Client: My target is bacterial adenylyl-sulfate kinase: MTQESRGCTIWLTGLSGAGKSTISTHLVPLLKERGCKVEVLDGDIVRTNLSKGLGFSKEDRDTNIRRIGFVCHLLTRNGVFVIAAAISPYRSVREENRRLIKDFVEVYVKASLETCIERDVKGLYKKALAGEIKSFTGVSDPYEPPENPELICDTEHESPAESAQKIIRKLEELGYIMKDSREFHNAEGSNQRDGKAAAQMPNLVDRIKG

My starting design is a 76-residue minibinder: MKKILTDKEFYELMEEFLLNILQFILKNRDNMTKEHRKELKKKIKKFNKKSDVYLKLDDDDTLYIYFDPEYYEEEE

Modelled complex:
């Protein structure tokens, strides 16, 4: 199903340092080349905790993630492709946002805690391990991986460009953007892959709508 | 901006975002002129003074929306 009048939320979840912002940077131009209106939300609140010297409760994190989800909902229903980059550690609130937004593509940006600590962008893990930061996801506080993400981007074994291309292909499979595969199918030449087969690409929303 | 908004304050802020920013972008999405960008930047500047939600328009007309006002150092 292709909803040309509807956008899509691309929700990047994962540990600090897993690669969410980098993937977003690579993904924006790819979506724009496809004619998508693109907006980016960054909802990591770790810096606020650091600036105030306070921990951040599960309730406070959930409130922030619900608000990001609401903005995603507004943007998505207005035909925008929204990239939301947020640790978003708790599964239940991500699922609340999925239900609200409906056109929701959850991308688990996966890297082990050990890799994220080794990367240690901005020195945050060093401070958290030394006890200078309280309530740091992955160290003192849990991260709950998605159980049924639309896509996993394992950044230990793929480049940001490869991850962005995987996301593009998933959007094509789900019917949110038109496949450039006409050129690919035409390059293979003699066998039409059947327009029906391409039209059968997972249009779950079409089947739900009727 | 110093605190998490109440739900009422947040919804009022999002109504302002919709009416002043998002509608402007959607209306001009296919024909964003330099004059449109200049006006949009003025609207964003006004919005940013009112809230702890920070908006930034990139050189390629991508809107970035930050929910942590201390995420940015001074831009200017």
């Amino acid at each position: 199903m292709t909803q040309e009048s509807r956008g899509c939320t691309i929700w990047l979840t994962g540990l600090s340092g897993a690669g969410k912002s980098t993937i977003s940077t690579h993904l924006v131009p790819l979506l724009k080349e496809r004619g998508c209106k693109v907006e980016v939300l960054d909802g990591d609140i770790v810096r606020t905790n650091l600036s105030k010297g306070l921990g951040f409760s599960k309730e406070d994190r959930d409130t922030n993630i619900r608000r990001i989800g609401f903005v995603c909902h507004l943007l998505t229903r207005n035909g925008v492709f929204v990239i939301a980059a947020a640790i978003s550690p708790y599964r239940s609130v991500r699922e609340e946002n999925r239900r609200l937004i409906k056109d929701f593509v959850e991308v688990y940006v996966k890297a082990s805690l050990e890799t994220c600590i080794e990367r240690d962008v901005k020195g945050l893990y060093k401070k958290a391990l030394a006890g200078e930061i309280k309530s740091f996801t992955g160290v003192s506080d849990p991260y709950e991986p998605p159980e049924n993400p639309e896509l996993i981007c394992d950044t230990e074994h793929e480049s940001p460009a490869e991850s962005a291309q995987k996301i593009i292909r998933k959007l094509e499979e789900l019917g949110y953007i038109m496949k450039d595969s006409r050129e690919f199918h035409n390059a293979e030449g003699s066998n039409q892959r059947d327009g029906k087969a391409a039209a059968q690409m997972p249009n779950l929303v079409d089947r739900i709508k009727g | 901006m110093k605190k998490i908004l109440t739900d009422k304050e947040f919804y009022e802020l999002m109504e302002e975002f919709l009416l002043n920013i998002l509608q402007f972008i959607l209306k001009n999405r296919d024909n964003m002129t330099k004059e449109h960008r200049k006006e949009l930047k003025k609207k964003i500047k006004k919005f940013n003074k009112k809230s702890d939600v920070y908006l930034k328009l990139d050189d390629d007309d991508t809107l970035y929306i930050y929910f942590d006002p201390e995420y940015y150092e001074e831009e200017e």

Where do they meet?

Consultant: All structures and binding outcomes here are computed, not measured. The binder's second strand pairs with the target backbone at Val40 and Asp42. Its first helix covers a hydrophobic patch formed by target Phe70, Val71 and Leu75, while binder Asp7 and Asp60 form salt bridges with target Arg67 and Lys32.

Client: How would binding shift if the binder took on leucine 5 to phenylalanine and leucine 63 to arginine?

Consultant: It would likely weaken, so the starting design stays as the parent, the best so far. In it, the Leu5 backbone hydrogen-bonds to target Arg67, and Leu63 lies against target Glu39 while pairing with Val40. The candidate cannot be placed reliably, leaving the cause unclear.

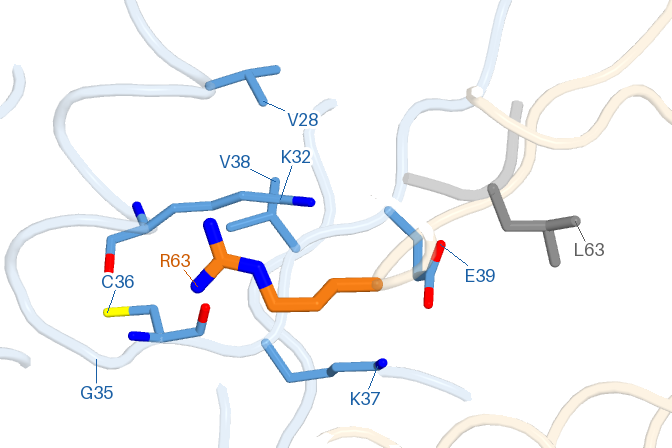
Leucine 63 to arginine, overlaid on the parent's pose, with the old side chain gray, the new one orange and target residues, including Lys32 and Glu39, blue. The close-ups each come from a single predicted structure, whose polar contacts are dashed; the text counts only contacts that most of the models share.

Client: Is phenylalanine 17 to tyrosine with glutamate 70 to phenylalanine an improvement or a regression?

Consultant: A predicted improvement, and both changes carry forward. In the first helix, Phe17 touches target Leu75, whereas Tyr17 has no stable contact. In the third, Glu70 only grazes target Arg47 and Thr48, whereas phenylalanine rests on Ser51. Binder Phe10 and Leu18 also gain contact with target Val71, and Glu15 with target Phe70, suggesting a better-seated first helix.

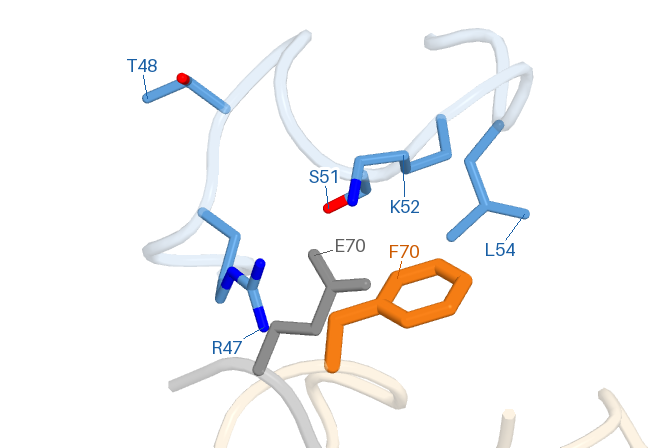
Glutamate 70 to phenylalanine, near target Arg47, Ser51 and Lys52.

Client: Would phenylalanine 10 to aspartate with phenylalanine 67 to valine be preferred over the parent?

Consultant: No, the parent is predicted to bind far better. Its Phe10 covers target Arg67 and Val71. Its Phe67, in the loop after the second strand, nestles among target Leu41, Gly43, Arg67, Ile68 and Val71. The candidate has no dependable pose, plausibly because losing both rings removes much hydrophobic packing.

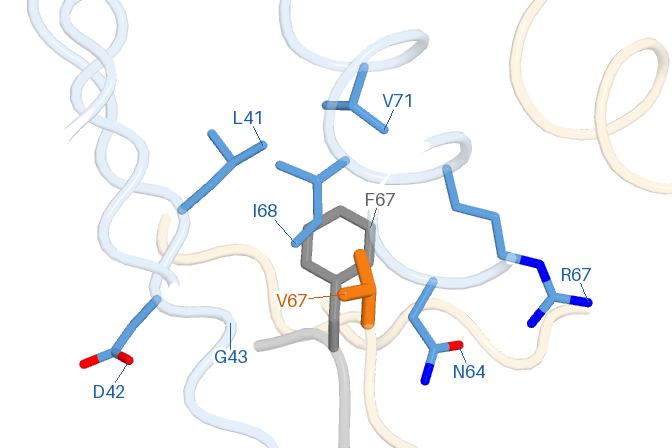
Phenylalanine 67 to valine, among target Leu41, Ile68 and Val71.

Client: How do phenylalanine 67 to tryptophan and phenylalanine 70 to aspartate alter the interaction?

Consultant: The predicted interaction is greatly diminished, with no trustworthy placement. Tryptophan may be too bulky beside target Leu41 and Ile68, and aspartate removes the ring lying on target Ser51. Either could be responsible.

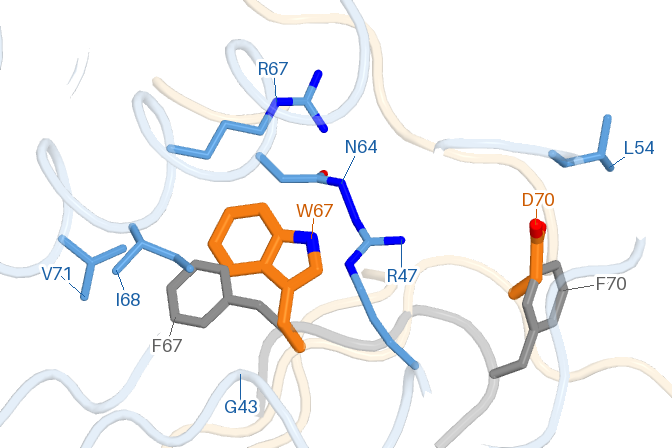
Phenylalanine 67 to tryptophan and phenylalanine 70 to aspartate, with target Arg47, Arg67 and Ile68.

Client: How would binding shift with phenylalanine 67 to leucine alone?

Consultant: It would likely weaken sharply. Of the ring's packing partners, leucine keeps only target Ile68. The backbone bond to target Asp42 disappears, and the binder moves. Being hydrophobic is apparently insufficient here: the pocket seems to need the reach and flat shape of a phenyl ring.

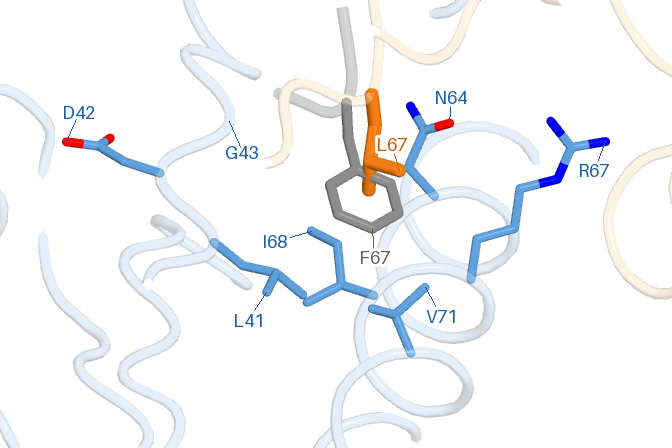
Phenylalanine 67 to leucine, with target Leu41, Asp42 and Ile68.

Client: Is isoleucine 25 to alanine with tyrosine 71 to lysine a step forward or back?

Consultant: A predicted step forward, making this the parent. Ile25, in the first helix, only brushes target Glu39, and alanine makes no lasting contact. In the third helix, Tyr71 skims target Arg47, whereas Lys71 forms a salt bridge with target Asp42. That attraction may outweigh repulsion from nearby target Lys122, though neither change is tested alone.

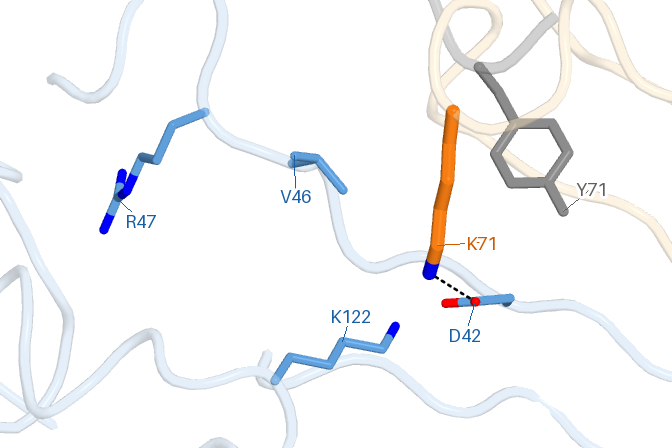
Tyrosine 71 to lysine, near target Asp42, Arg47 and Lys122.

Client: Would isoleucine 4 to leucine with threonine 6 to serine be preferred?

Consultant: No, the parent is expected to bind better. Both positions lie in the opening loop. Neither residue at 4 holds onto the target, and Ser6 keeps the backbone bond that Thr6 makes to target Arg67. The contacts do not explain the decline.

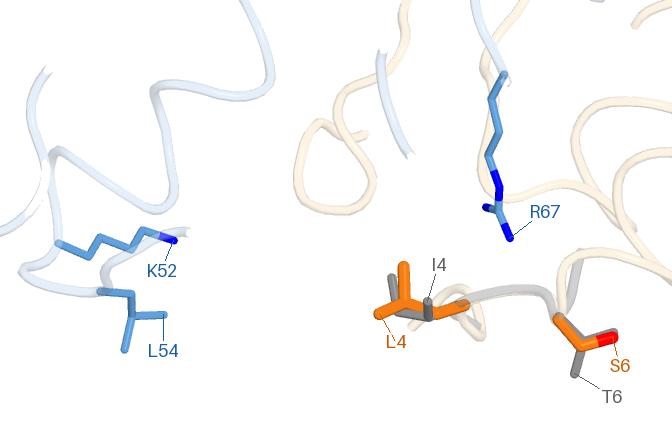
Isoleucine 4 to leucine and threonine 6 to serine, near target Lys52, Leu54 and Arg67.

Client: What do threonine 6 to aspartate and methionine 14 to isoleucine do to the interaction?

Consultant: They greatly diminish it in the model. Asp6 retains the backbone bond to target Arg67. In the first helix, however, Met14 spans target Phe70 and Val71, while isoleucine reaches only Phe70. Binder Phe10 loses Val71 too. A shorter, branched side chain may fit this patch poorly, although the aspartate could also contribute.

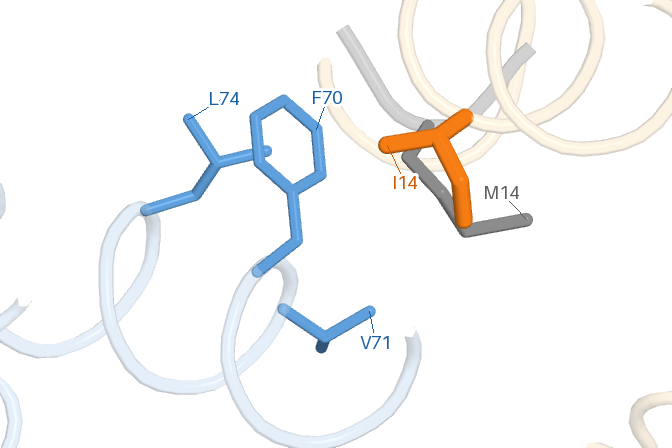
Methionine 14 to isoleucine, beside target Phe70, Val71 and Leu74.

Client: How would binding respond to leucine 18 to glutamate?

Consultant: It would probably weaken severely. Leu18, in the first helix, sits against target Val71, and the candidate finds no convincing pose. The likely reason is the cost of taking a charged group out of water and pressing it against a nonpolar surface.

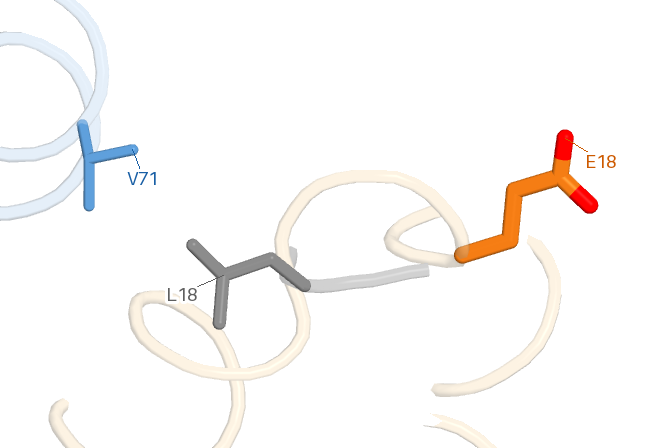
Leucine 18 to glutamate, overlaid on the parent's pose beside target Val71.

Client: Is leucine 18 to phenylalanine an improvement or a regression?

Consultant: A computed improvement, and it carries forward. Phe18 keeps the contact with target Val71 and extends to Leu75, although binder Phe10 slips off Val71. The larger ring probably covers the hydrophobic patch more fully.

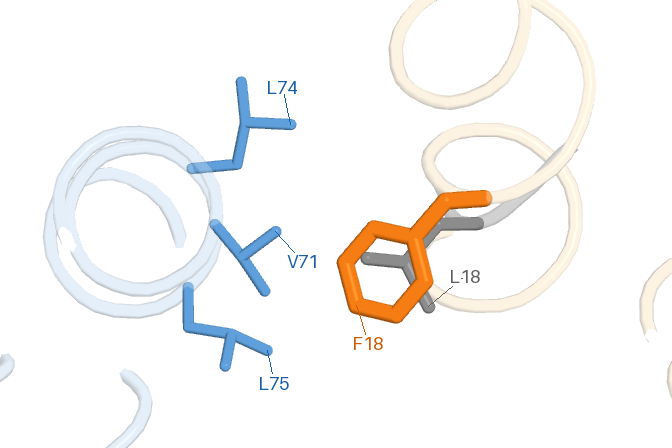
Leucine 18 to phenylalanine, with target Val71, Leu74 and Leu75.

Client: Would isoleucine 65 to leucine with phenylalanine 70 to glutamate be preferred over this parent?

Consultant: No, the parent has far better predicted binding. Its Ile65, in the second strand, makes backbone bonds to target Val40 and Asp42 and touches Leu41. Leucine adds target Val71 but loses the Asp42 bond. Binder Phe70, which in this parent lies on target Arg47 and Lys52, gives way to a glutamate with no settled contact. Both losses could matter.

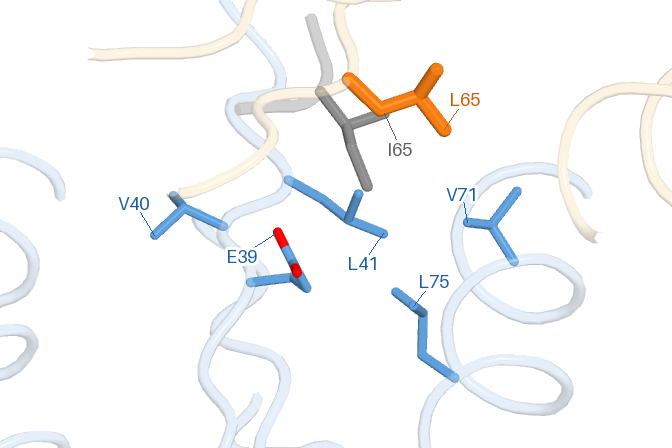
Isoleucine 65 to leucine, with target Val40, Leu41 and Val71.

Client: How does leucine 19 to glutamate alter the interaction?

Consultant: The modelled interaction is much diminished. Leu19, in the first helix, hardly reaches target Asn78. Glutamate hydrogen-bonds to it and forms a salt bridge with target Arg77, but the binder shifts, and its Phe67 loses target Gly43 and the backbone bond to Asp42. The new polar contacts seem to come at the expense of more valuable ones.

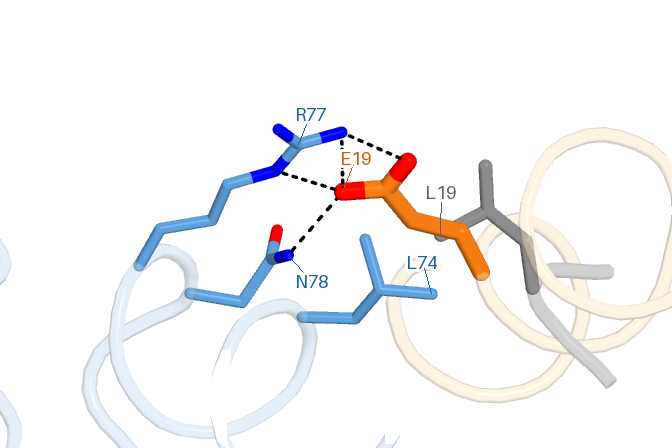
Leucine 19 to glutamate, near target Leu74, Arg77 and Asn78.

Client: How would binding shift with phenylalanine 18 to glutamate and alanine 25 to leucine?

Consultant: It would likely fall steeply, and no reliable pose emerges. Ala25 has no firm contact to lose, while Phe18 covers target Val71 and Leu75. Charge on that patch is the likelier cause, given the earlier result for glutamate alone at 18.

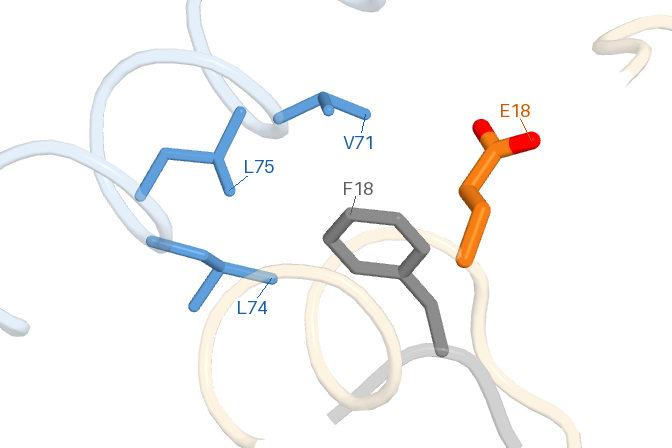
Phenylalanine 18 to glutamate, overlaid on the parent's pose by target Val71, Leu74 and Leu75.

Client: Is tyrosine 17 to phenylalanine with phenylalanine 70 to glutamate a gain or a loss?

Consultant: A large predicted loss. Glu70 hydrogen-bonds to target Ser51 but gives up the ring's packing on Arg47 and Lys52. Neither residue at 17 engages the target steadily, yet binder Glu15 loses target Phe70, and Phe18 loses target Val71 and Leu75. This candidate cannot separate the two changes.

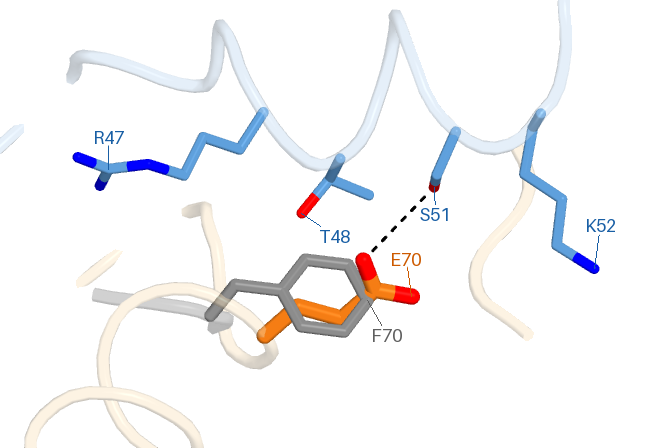
Phenylalanine 70 to glutamate, with target Arg47, Ser51 and Lys52.

Client: Would phenylalanine 18 to glutamate with phenylalanine 70 to glutamate be preferred?

Consultant: No, the parent is expected to bind much better. The candidate lacks one ring that covers target Val71 and Leu75 and another that meets target Arg47 and Lys52, and its placement is uncertain. Glutamate at 18 may be enough to explain this.

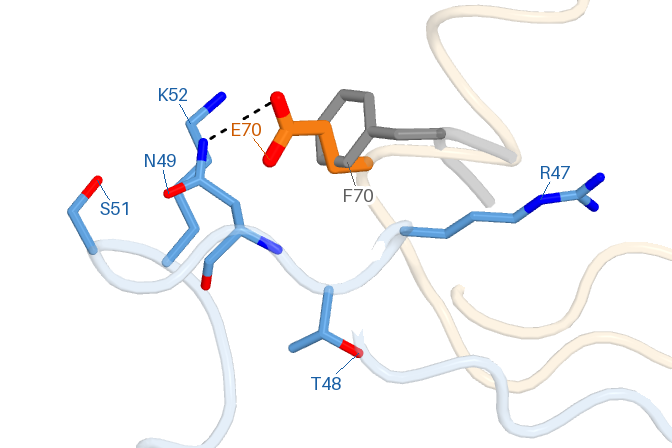
Phenylalanine 70 to glutamate, near target Arg47, Asn49 and Lys52.

Client: How do leucine 5 to tyrosine and proline 69 to glutamine affect the interaction?

Consultant: It is predicted to be greatly diminished. Tyr5 keeps the backbone bond to target Arg67, and Gln69 grazes target Asn49, where proline has no regular contact. But the binder moves: its Thr6 and Asp52 lose target Arg67, and its Phe67 loses target Gly43. Proline may brace the start of the third helix, though the tyrosine could also be responsible.

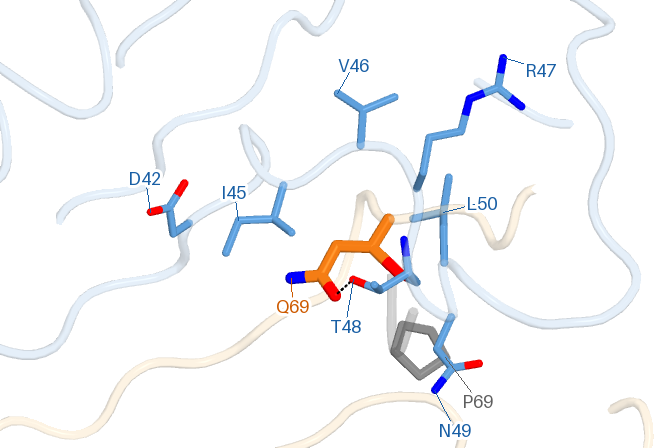
Proline 69 to glutamine, with the parent overlaid on the new pose near target Arg47 and Asn49.

Client: How would binding shift with tyrosine 17 to phenylalanine alone?

Consultant: It would likely weaken greatly. Neither ring has a persistent target contact, but without the hydroxyl the pose shifts. Again, binder Glu15 loses target Phe70, and Phe18 loses target Val71 and Leu75. Tyr17 may help position the first helix, though the contacts do not show how.

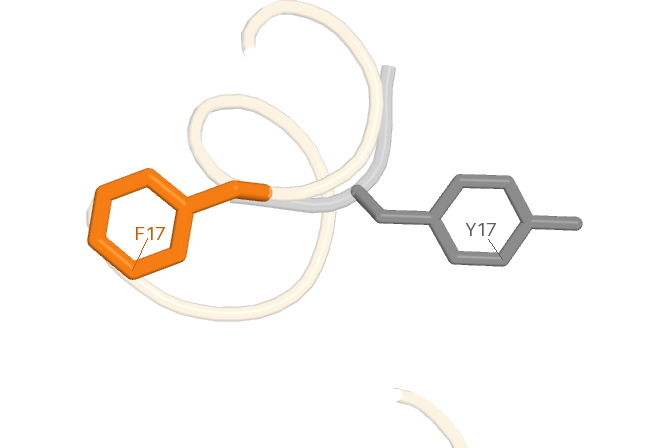
Tyrosine 17 to phenylalanine, with the parent overlaid on the new pose and no target residue close enough to draw.

Client: Which design comes out best overall?

Consultant: The one carrying Tyr17, Phe18, Ala25, Phe70 and Lys71, which is predicted to bind far better than the start: MKKILTDKEFYELMEEYFLNILQFALKNRDNMTKEHRKELKKKIKKFNKKSDVYLKLDDDDTLYIYFDPFKYEEEE

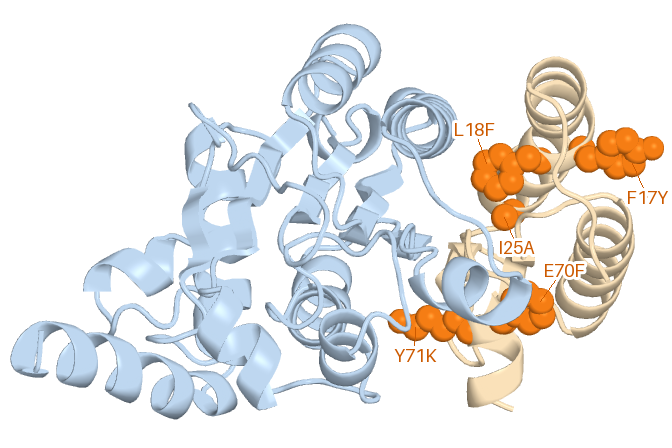
The final complex, with the target pale blue, the binder pale orange and side chains that differ from the start as orange spheres.

Client: What does this target want from a binder?

Consultant: The predictions favor a strand paired with target Val40 and Asp42, flanked by closely fitting hydrophobic side chains. The clearest cases are binder Phe67, among target Leu41, Ile68 and Val71, and binder Phe18, across target Val71 and Leu75. Binder Tyr17 matters too, apparently indirectly.

With less certainty, because the evidence comes from paired changes, they favor Phe10, the long, flexible Met14 and the branched Ile65 on the binder's contact face. The same holds for a ring at binder position 70 against target Arg47 and Lys52, and a positive charge at 71 facing target Asp42.

They disfavor glutamate at binder positions 18 and 19, smaller aliphatic side chains at 67, and losing the hydroxyl at 17. Even a new salt bridge appears to be a poor trade when it disturbs the strand pairing and the packing beside it.